The target is the outer membrane chaperone Skp from a Cytophagales bacterium, possibly a single domain of it.

Target sequence: MKKISVIALLLGISSLAYGQKFGYTNLDYIVQYLPEYTVAQTEVNEYEQQLGQQLQSKIDTYQRLVAEFNALDDNVIDAVKQDKAQEIGRLEQDIQQFQANAQQLISTKELTVIQPLYGKVMEAINALAAAEGFTYIFDSSTLLFAPEGEEISELVFKQLGIEPPAQPEGGQ
Starting binder, the first "current lead": MLDTVLELAKKSGDKELAEEAEKELEEAFERLDEARRRGRGHHGHRGRRHDYLNAWFDVLNIMFAIIRILISR

This is the structural model for those sequences.
Amino acid sequence: MKKISVIALLLGISSLAYGQKFGYTNLDYIVQYLPEYTVAQTEVNEYEQQLGQQLQSKIDTYQRLVAEFNALDDNVIDAVKQDKAQEIGRLEQDIQQFQANAQQLISTKELTVIQPLYGKVMEAINALAAAEGFTYIFDSSTLLFAPEGEEISELVFKQLGIEPPAQPEGGQ
Amino acid sequence: MLDTVLELAKKSGDKELAEEAEKELEEAFERLDEARRRGRGHHGHRGRRHDYLNAWFDVLNIMFAIIRILISR
Repeated sequence: MKKISVIALLLGISSLAYGQKFGYTNLDYIVQYLPEYTVAQTEVNEYEQQLGQQLQSKIDTYQRLVAEFNALDDNVIDAVKQDKAQEIGRLEQDIQQFQANAQQLISTKELTVIQPLYGKVMEAINALAAAEGFTYIFDSSTLLFAPEGEEISELVFKQLGIEPPAQPEGGQ
Repeated sequence: MLDTVLELAKKSGDKELAEEAEKELEEAFERLDEARRRGRGHHGHRGRRHDYLNAWFDVLNIMFAIIRILISR
């Protein structure tokens, strides 16, 4: 009787000892399926269009100044011609500075609107880990190998309240 | 704006400049139109996000070079 109970206890202890529970998912993949991702991309596109409108306004002014220079009478004094040429040169410099800045402005806008979405997914992953007992959840972009059964994108989507896409992200 | 720059180049009497300007500007505008048509629906590809603005700047830099030559004469 007591000998049987000791064996049952040892078997029970062995089954309890263990368990590191691992999962992996692709963070970028999850973010792209958030409903807010479409809104964030729309904001970036609208910002790029606003920069394009500013550029178009500068181009229109440049065209006007060049047309005015071309229309100057040959009898106009050199100081008037030089003043118009200087106006044109200043606008060229303004446009070139705008060009140098435009890529950074768009990149900064993208970071500003996308970064909160990564935060939302990380909160869901943390909640999922607590609820399901994961000890580690890895970003699949950092893994050389993982078993398919440890891919958890469907669970992350469920945690976010999102229908999983028909084409699941592959681990390998 | 293409017409304005090309007319100024033609008025200069520099036939070589006018022909080069027409060729380079037409090629740059074709790249601009192609960049607009490829659209803004795709993301994650290097360089595609900025293709439209870069194509506009190519057009502008060519125009600036032509105008700078013509104004300095």

The structures and binding effects described here were all computed; none was measured.

Q: Position 50 of the binder sits near the start of its third helix. What does His50Arg do there?

A: The predicted effect is neutral, so the current lead stays as it is. His50 packs against the target's Ile106. Arg50 gives up that contact and forms a salt bridge with the target's Glu110 instead. Nearby, the binder's Phe57 gains packing on Gln103 while Leu60 loses its contact with Leu55. A plausible reading is that the new charge pairing only pays for the packing it replaces.

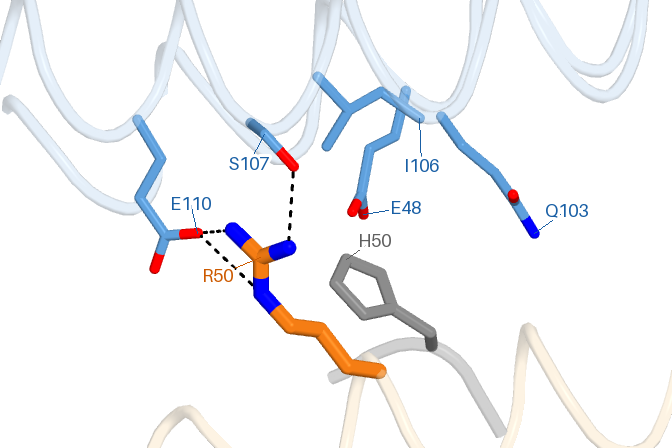
Close-up of binder His50Arg, old side chain in gray and new one in orange, with target residues Glu48, Gln103, Ile106, Ser107 and Glu110 in blue. Here and below, any dashes link polar atoms that lie close in one sampled model; a bond that most other predictions lack is treated as absent in the text.

Q: Leu8 lies on the binder's first helix. What happens with Leu8Ile, a change of shape but hardly of chemistry?

A: Predicted binding is essentially unchanged, and the mutation is not kept. Leu8 rests against the target's Asn70, and Ile8 does the same. The two side chains are equally greasy and equal in size, which probably explains why the model sees little between them.

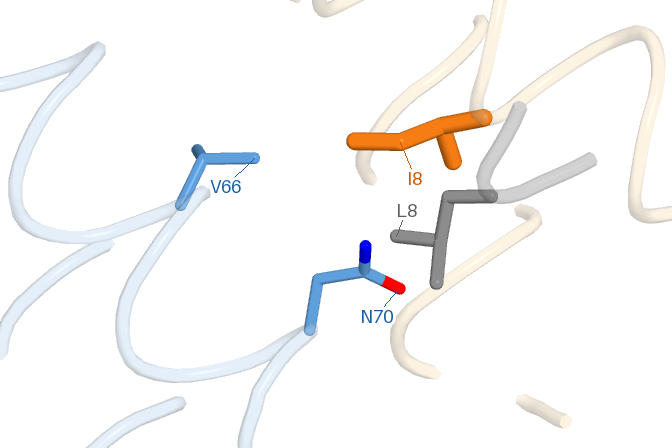
Close-up of binder Leu8Ile beside target residues Val66 and Asn70.

Q: This round changes two positions on helix 3 together, Arg49Val/Leu60Arg. How does the pair fare?

A: It is predicted to impair binding, and the current lead stands. Before the change, Arg49 packs on the target's Glu110 and forms a salt bridge with it, while Leu60 packs on Leu55 and Ile59. Afterwards, the model cannot place either new side chain with confidence. One mutation removes a charge that had a partner, and the other puts a charge where a nonpolar side chain met nonpolar neighbors. Either could be costly, and this round cannot say which matters more.

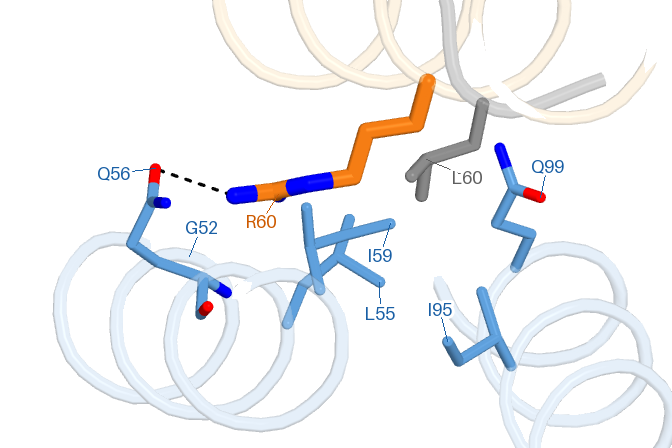
Close-up of binder Leu60Arg with target residues Gly52, Leu55, Gln56, Ile59, Ile95 and Gln99.

Q: Thr4Trp/Phe64His enlarges a side chain on helix 1 and swaps one aromatic ring for a more polar one on helix 3. Does the combination help?

A: No, the predicted effect is negative, and neither mutation is carried forward. Thr4 has only a glancing contact with the target's Val66, whereas Phe64 packs against Tyr62, Glu92, Ile95 and Gln96. Neither replacement settles into a reliable position. Phe64 had far more contact to lose, but with both changes made at once the blame cannot be assigned.

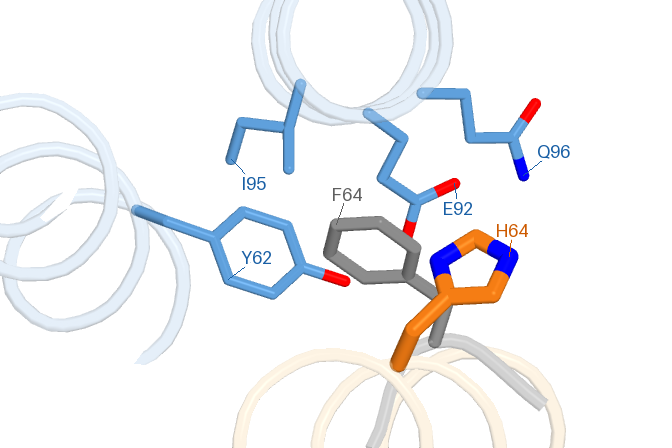
Close-up of binder Phe64His with target residues Tyr62, Glu92, Ile95 and Gln96.

Q: Glu19Arg reverses a charge on the binder's second helix. Does the target notice?

A: Apparently not: affinity is expected to stay about the same, and the current lead is unchanged. Neither Glu19 nor Arg19 makes a lasting contact with the target. Even a full charge reversal seems to count for little this far from the interface.

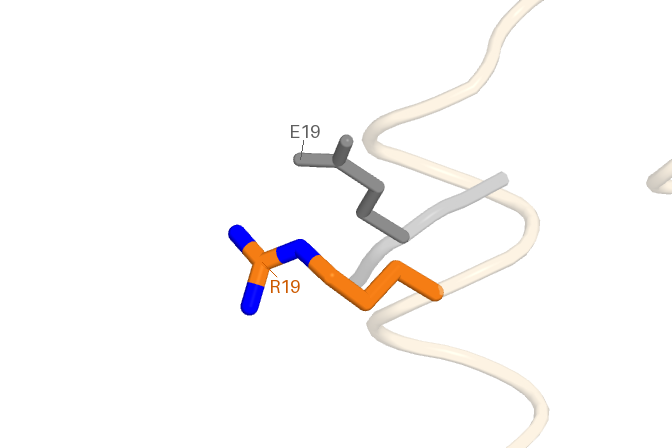
Close-up of binder Glu19Arg, where no target residue is close enough to be drawn.

Q: Back on helix 3, what if the aromatic ring at position 64 becomes a small acid, Phe64Asp?

A: This mutation is expected to reduce affinity, and it is dropped. Phe64 packs on the target's Tyr62, Glu92, Ile95 and Gln96, but Asp64 has no dependable placement in the model. The likely cost is the loss of a large nonpolar surface, replaced by a short, charged side chain that cannot cover the same area.

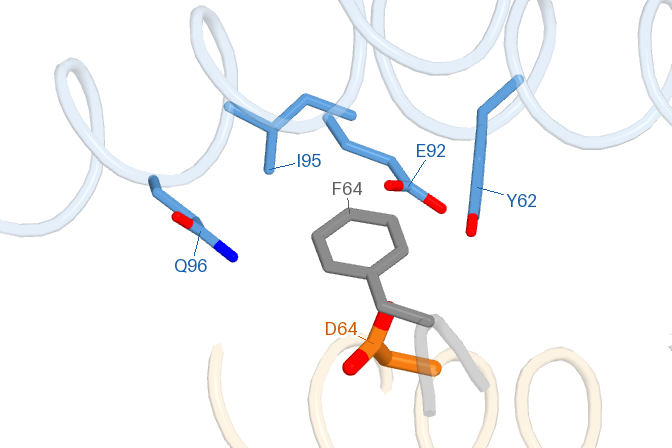
Close-up of binder Phe64Asp with target residues Tyr62, Glu92, Ile95 and Gln96.

Q: Asn54, also on helix 3, is polar. What does the aromatic replacement Asn54Phe do?

A: It is predicted to improve binding, and the design carrying Phe54 becomes the current lead. Asn54 makes a hydrogen bond to the target's Gln103. Phe54 gives that up and packs across Gln103 and Ile106. Other contacts shift too: His50 now packs on and hydrogen-bonds to Glu48, and Leu53 reaches Leu55, while Leu60 loses Leu55 and Ile67 loses Tyr62. The gain probably comes from the broader nonpolar contact at position 54, though the neighboring changes may contribute.

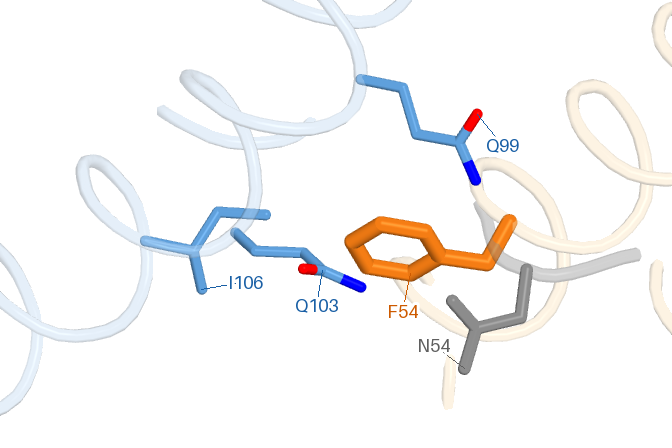
Close-up of binder Asn54Phe with target residues Gln99, Gln103 and Ile106.

Q: With Phe54 in place, Phe64His is tested by itself. What does it do alone?

A: It is predicted to impair binding severely, so the current lead holds. Phe64 still packs on Tyr62, Glu92, Ile95 and Gln96 of the target, and His64 again finds no trustworthy position. Histidine keeps an aromatic ring, but a smaller and more polar one, which seems to be a poor substitute here. This also makes position 64 a likely source of the harm in the earlier pairing with Thr4Trp.

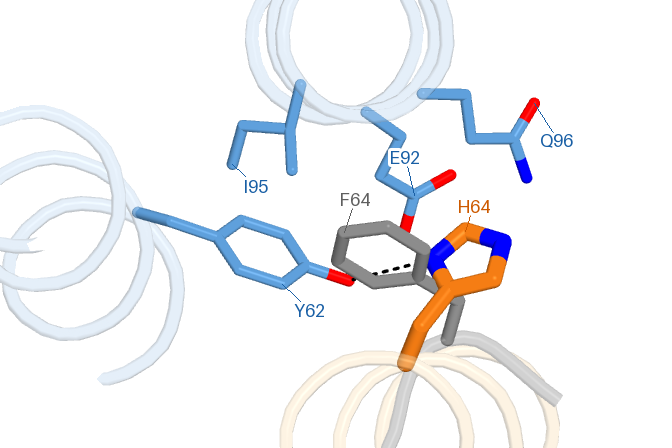
Close-up of binder Phe64His, now in the Phe54 design, with target residues Tyr62, Glu92, Ile95 and Gln96.

Q: Met1Ser/Phe64Arg trims the binder's first residue, in a loop, and puts a long positive side chain on helix 3. What is the result?

A: The predicted effect is strongly negative, and both mutations are discarded. Met1 packs on the target's Ile59 and Gln63, and Phe64 on its usual four neighbors, Tyr62, Glu92, Ile95 and Gln96. The model is unsure where either new side chain goes. Both changes replace nonpolar surface with something polar, so both may contribute, and their shares cannot be separated.

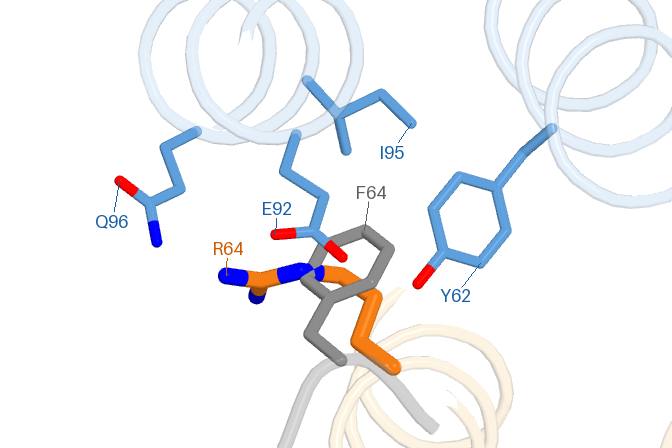
Close-up of binder Phe64Arg with target residues Tyr62, Glu92, Ile95 and Gln96.

Q: The target has an acid, Glu92, close to binder position 64. Can Phe64Lys make use of it?

A: Not according to the model, which expects this mutation to reduce affinity by a wide margin. It is not carried forward. Phe64's packing on Tyr62, Glu92, Ile95 and Gln96 disappears, and Lys64 has no confident placement, let alone a salt bridge. An opposite charge nearby does not appear to make up for the lost aromatic surface.

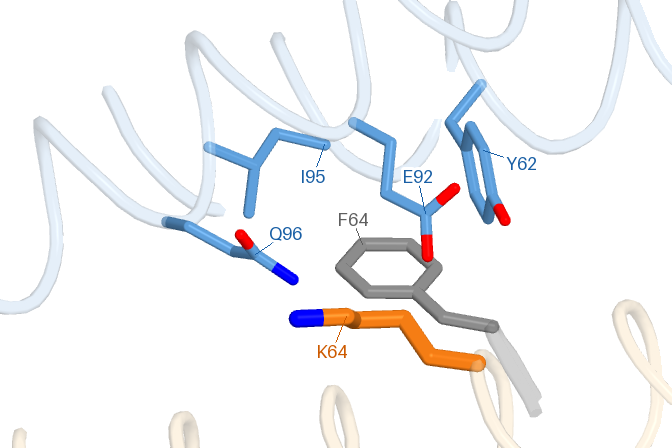
Close-up of binder Phe64Lys with target residues Tyr62, Glu92, Ile95 and Gln96.

Q: Leu8Ile returns, this time in the design with Phe54. Does the new background matter?

A: The prediction again shows no real difference, and the current lead keeps Leu8. In this design Leu8 only grazes the target's Phe69 and Asn70, while Ile8 packs more firmly on Asn70. That small gain does not register, perhaps because the two side chains are so alike in size and polarity.

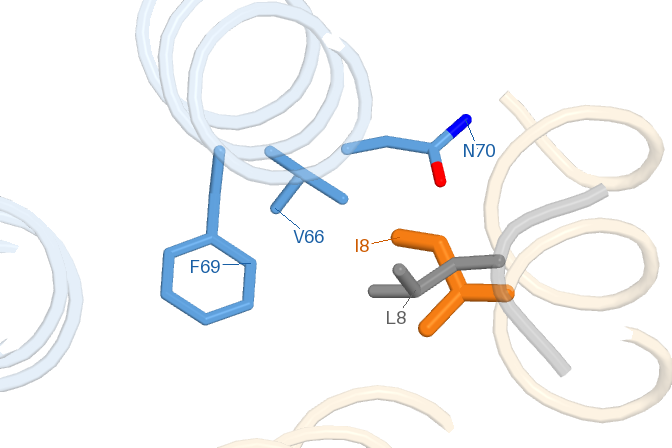
Close-up of binder Leu8Ile in the Phe54 design, with target residues Val66, Phe69 and Asn70.

Q: Lys11Gln, on helix 1, swaps a charged side chain for a neutral polar one. Is that tolerated?

A: It is predicted to impair binding, and Lys11 stays. The lysine side chain hydrogen-bonds to the backbone of the target's Asn70, while Gln11 makes no steady contact. Thr4 also loses its packing on Val66 and Ala67, and His50 its hydrogen bond to Glu48. The shorter glutamine perhaps fails to reach the target, though those other losses may add to the cost.

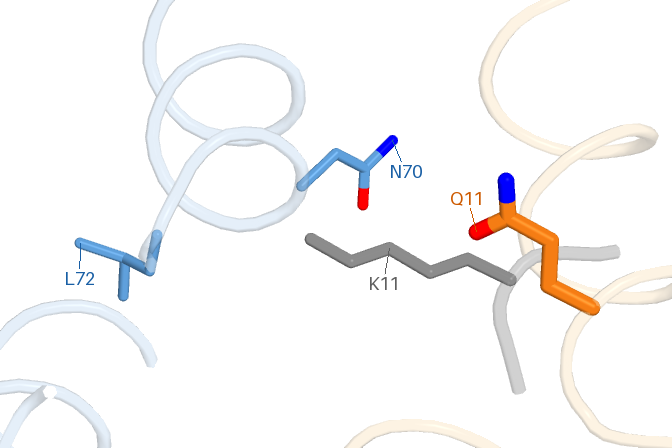
Close-up of binder Lys11Gln with target residues Asn70 and Leu72.

Q: His50Arg is tried once more, now beside Phe54. What does it do in this setting?

A: Here it is predicted to improve binding, and the design with both Phe54 and Arg50 becomes the current lead. His50 already packs on the target's Glu48 and Ile106 and hydrogen-bonds to Glu48 through both its side chain and its backbone. Arg50 keeps the packing and the backbone hydrogen bond, and adds salt bridges to Glu48 and Glu110. In the first round, arginine gained a charge pairing but lost Ile106. This time it holds on to both, which may be why the outcome differs.

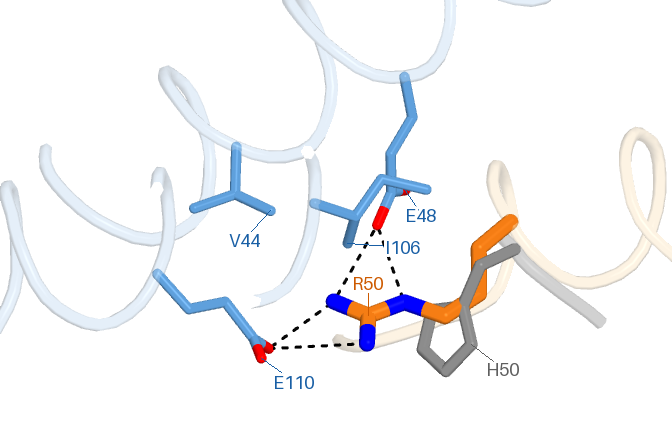
Close-up of binder His50Arg in the Phe54 design, with target residues Val44, Glu48, Ile106 and Glu110.

Q: Ile71 sits toward the far end of helix 3. What does a positive charge do there, in Ile71Arg?

A: The predicted effect is strongly negative, and the current lead is kept. Ile71 packs on the target's Phe69, Ala85 and Ile88. Arg71 abandons all three for a salt bridge with Glu92, and the binder's Leu8 loses its contact with Phe69 as well. One new charge pairing seems too little to repay the loss of a nonpolar contact.

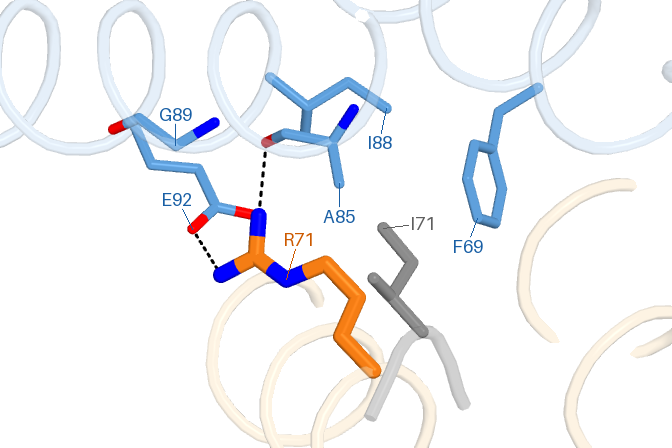
Close-up of binder Ile71Arg with target residues Phe69, Ala85, Ile88, Gly89 and Glu92.

Q: Val5Leu adds a little nonpolar bulk to helix 1. Does the extra size help?

A: No, it is expected to reduce affinity, and Val5 remains. Val5 has no steady contact with the target, and Leu5 manages only a light touch on Val66. Meanwhile Thr4 loses Val66 and Leu8 loses Phe69. The larger side chain may disturb its neighbors, but the contacts alone do not settle the cause.

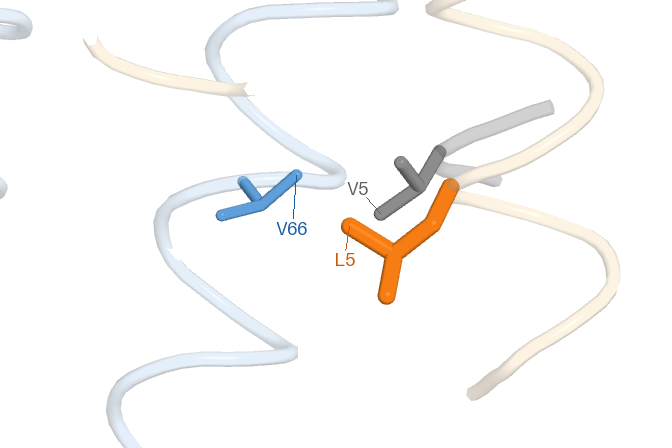
Close-up of binder Val5Leu with target residue Val66.

Q: Phe64Lys is repeated in the design that carries both Phe54 and Arg50. Does its effect change?

A: It does not: the mutation is again predicted to impair binding greatly, and it is left out. As before, Phe64's contacts with Tyr62, Glu92, Ile95 and Gln96 go, and Lys64 has no dependable position. The need for a large nonpolar side chain here seems to persist despite the changes elsewhere on the helix.

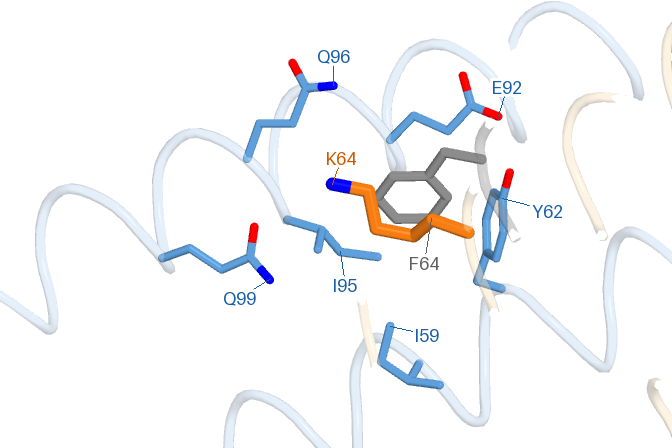
Close-up of binder Phe64Lys in the Phe54 and Arg50 design, with target residues Ile59, Tyr62, Glu92, Ile95, Gln96 and Gln99.

Q: Leu8Met/Arg49Pro combines a flexible nonpolar side chain on helix 1 with a proline near the start of helix 3. What comes of it?

A: The pair is predicted to improve binding, and both mutations enter the current lead. Met8 keeps Leu8's packing on the target's Asn70 but loses Phe69. The binder's Arg49 packs on the target's Asn45 and Gln49, and Pro49 covers both and adds Glu48. The binder's Arg48 also gains a salt bridge with Glu110. Against this, Thr4 loses Val66 and Ala67, and Lys11 loses its hydrogen bond to the backbone of Asn70. Most of the gains lie around position 49, but the two mutations were never separated, so the credit stays shared.

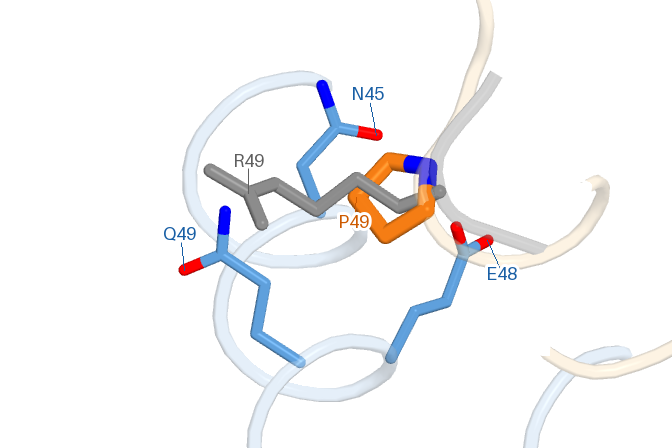
Close-up of binder Arg49Pro with target residues Asn45, Glu48 and Gln49.

Q: Phe57Val/Phe64Leu shrinks two aromatic side chains on helix 3 while keeping them nonpolar. Is greasiness enough?

A: The model says no: the pair is expected to reduce affinity drastically, and the current lead stands. Phe57 packs on the target's Leu55, Phe98, Gln99 and Ala102, and Phe64 on Tyr62, Glu92, Ile95 and Gln96. Neither smaller side chain is placed with confidence. Lost size and aromaticity are the likely cause, though the share of each position is unknown.

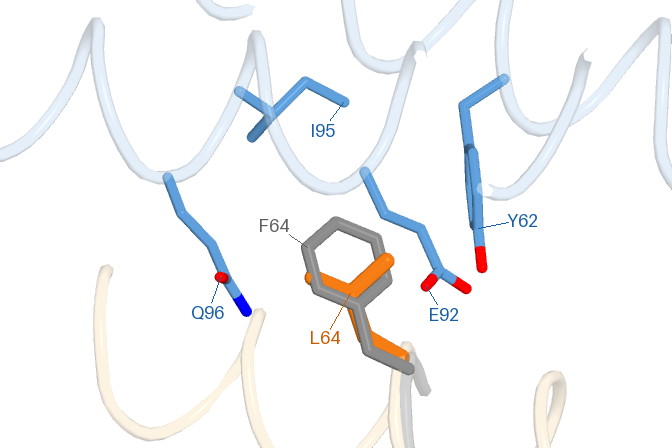
Close-up of binder Phe64Leu with target residues Tyr62, Glu92, Ile95 and Gln96.

The best design overall is therefore the one carrying Leu8Met/Arg49Pro/His50Arg/Asn54Phe, and it is predicted to bind far better than the starting design.

Final binder sequence: MLDTVLEMAKKSGDKELAEEAEKELEEAFERLDEARRRGRGHHGHRGRPRDYLFAWFDVLNIMFAIIRILISR

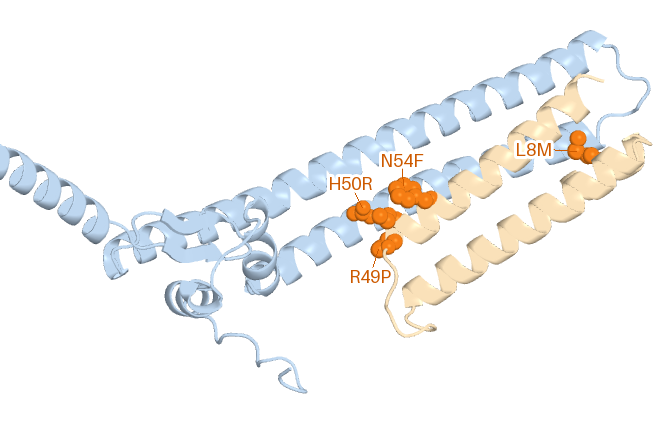
The whole final complex, with the target in pale blue, the binder in pale orange, and the side chains that differ from the start shown as orange spheres.

What does this target want from a binder? The predictions favor a third helix that presents a nonpolar face, with charges kept to the places where the target offers acids.

Position 64 gives the clearest lesson. It calls for a large, nonpolar aromatic side chain against Tyr62, Glu92, Ile95 and Gln96. Histidine, aspartate and lysine are each predicted to do harm there on their own, and arginine and leucine appear only in pairs that fare badly. Position 71 likewise favors a nonpolar side chain against Phe69, Ala85 and Ile88, even though an arginine there can reach Glu92. Phe57 and Leu60 look worth keeping for their nonpolar packing, but they were changed only alongside other residues, so that advice is less certain.

At position 54, the predictions favor phenylalanine over asparagine, trading a hydrogen bond for packing on Gln103 and Ile106. Position 50 suits arginine, which can pair with Glu48 and Glu110, but the benefit shows only once Phe54 is present. Proline at position 49 looks acceptable and possibly helpful, with the caveat that it arrived together with Met8.

On helix 1, Lys11 is worth keeping for its hydrogen bond to Asn70. Position 8 accepts leucine or isoleucine about equally, and methionine is at least compatible with a strong design. Adding bulk at position 5 is not favored.

Above all, the predictions advise against putting polar or charged side chains where the helix meets nonpolar residues of the target, even when an acid lies close by.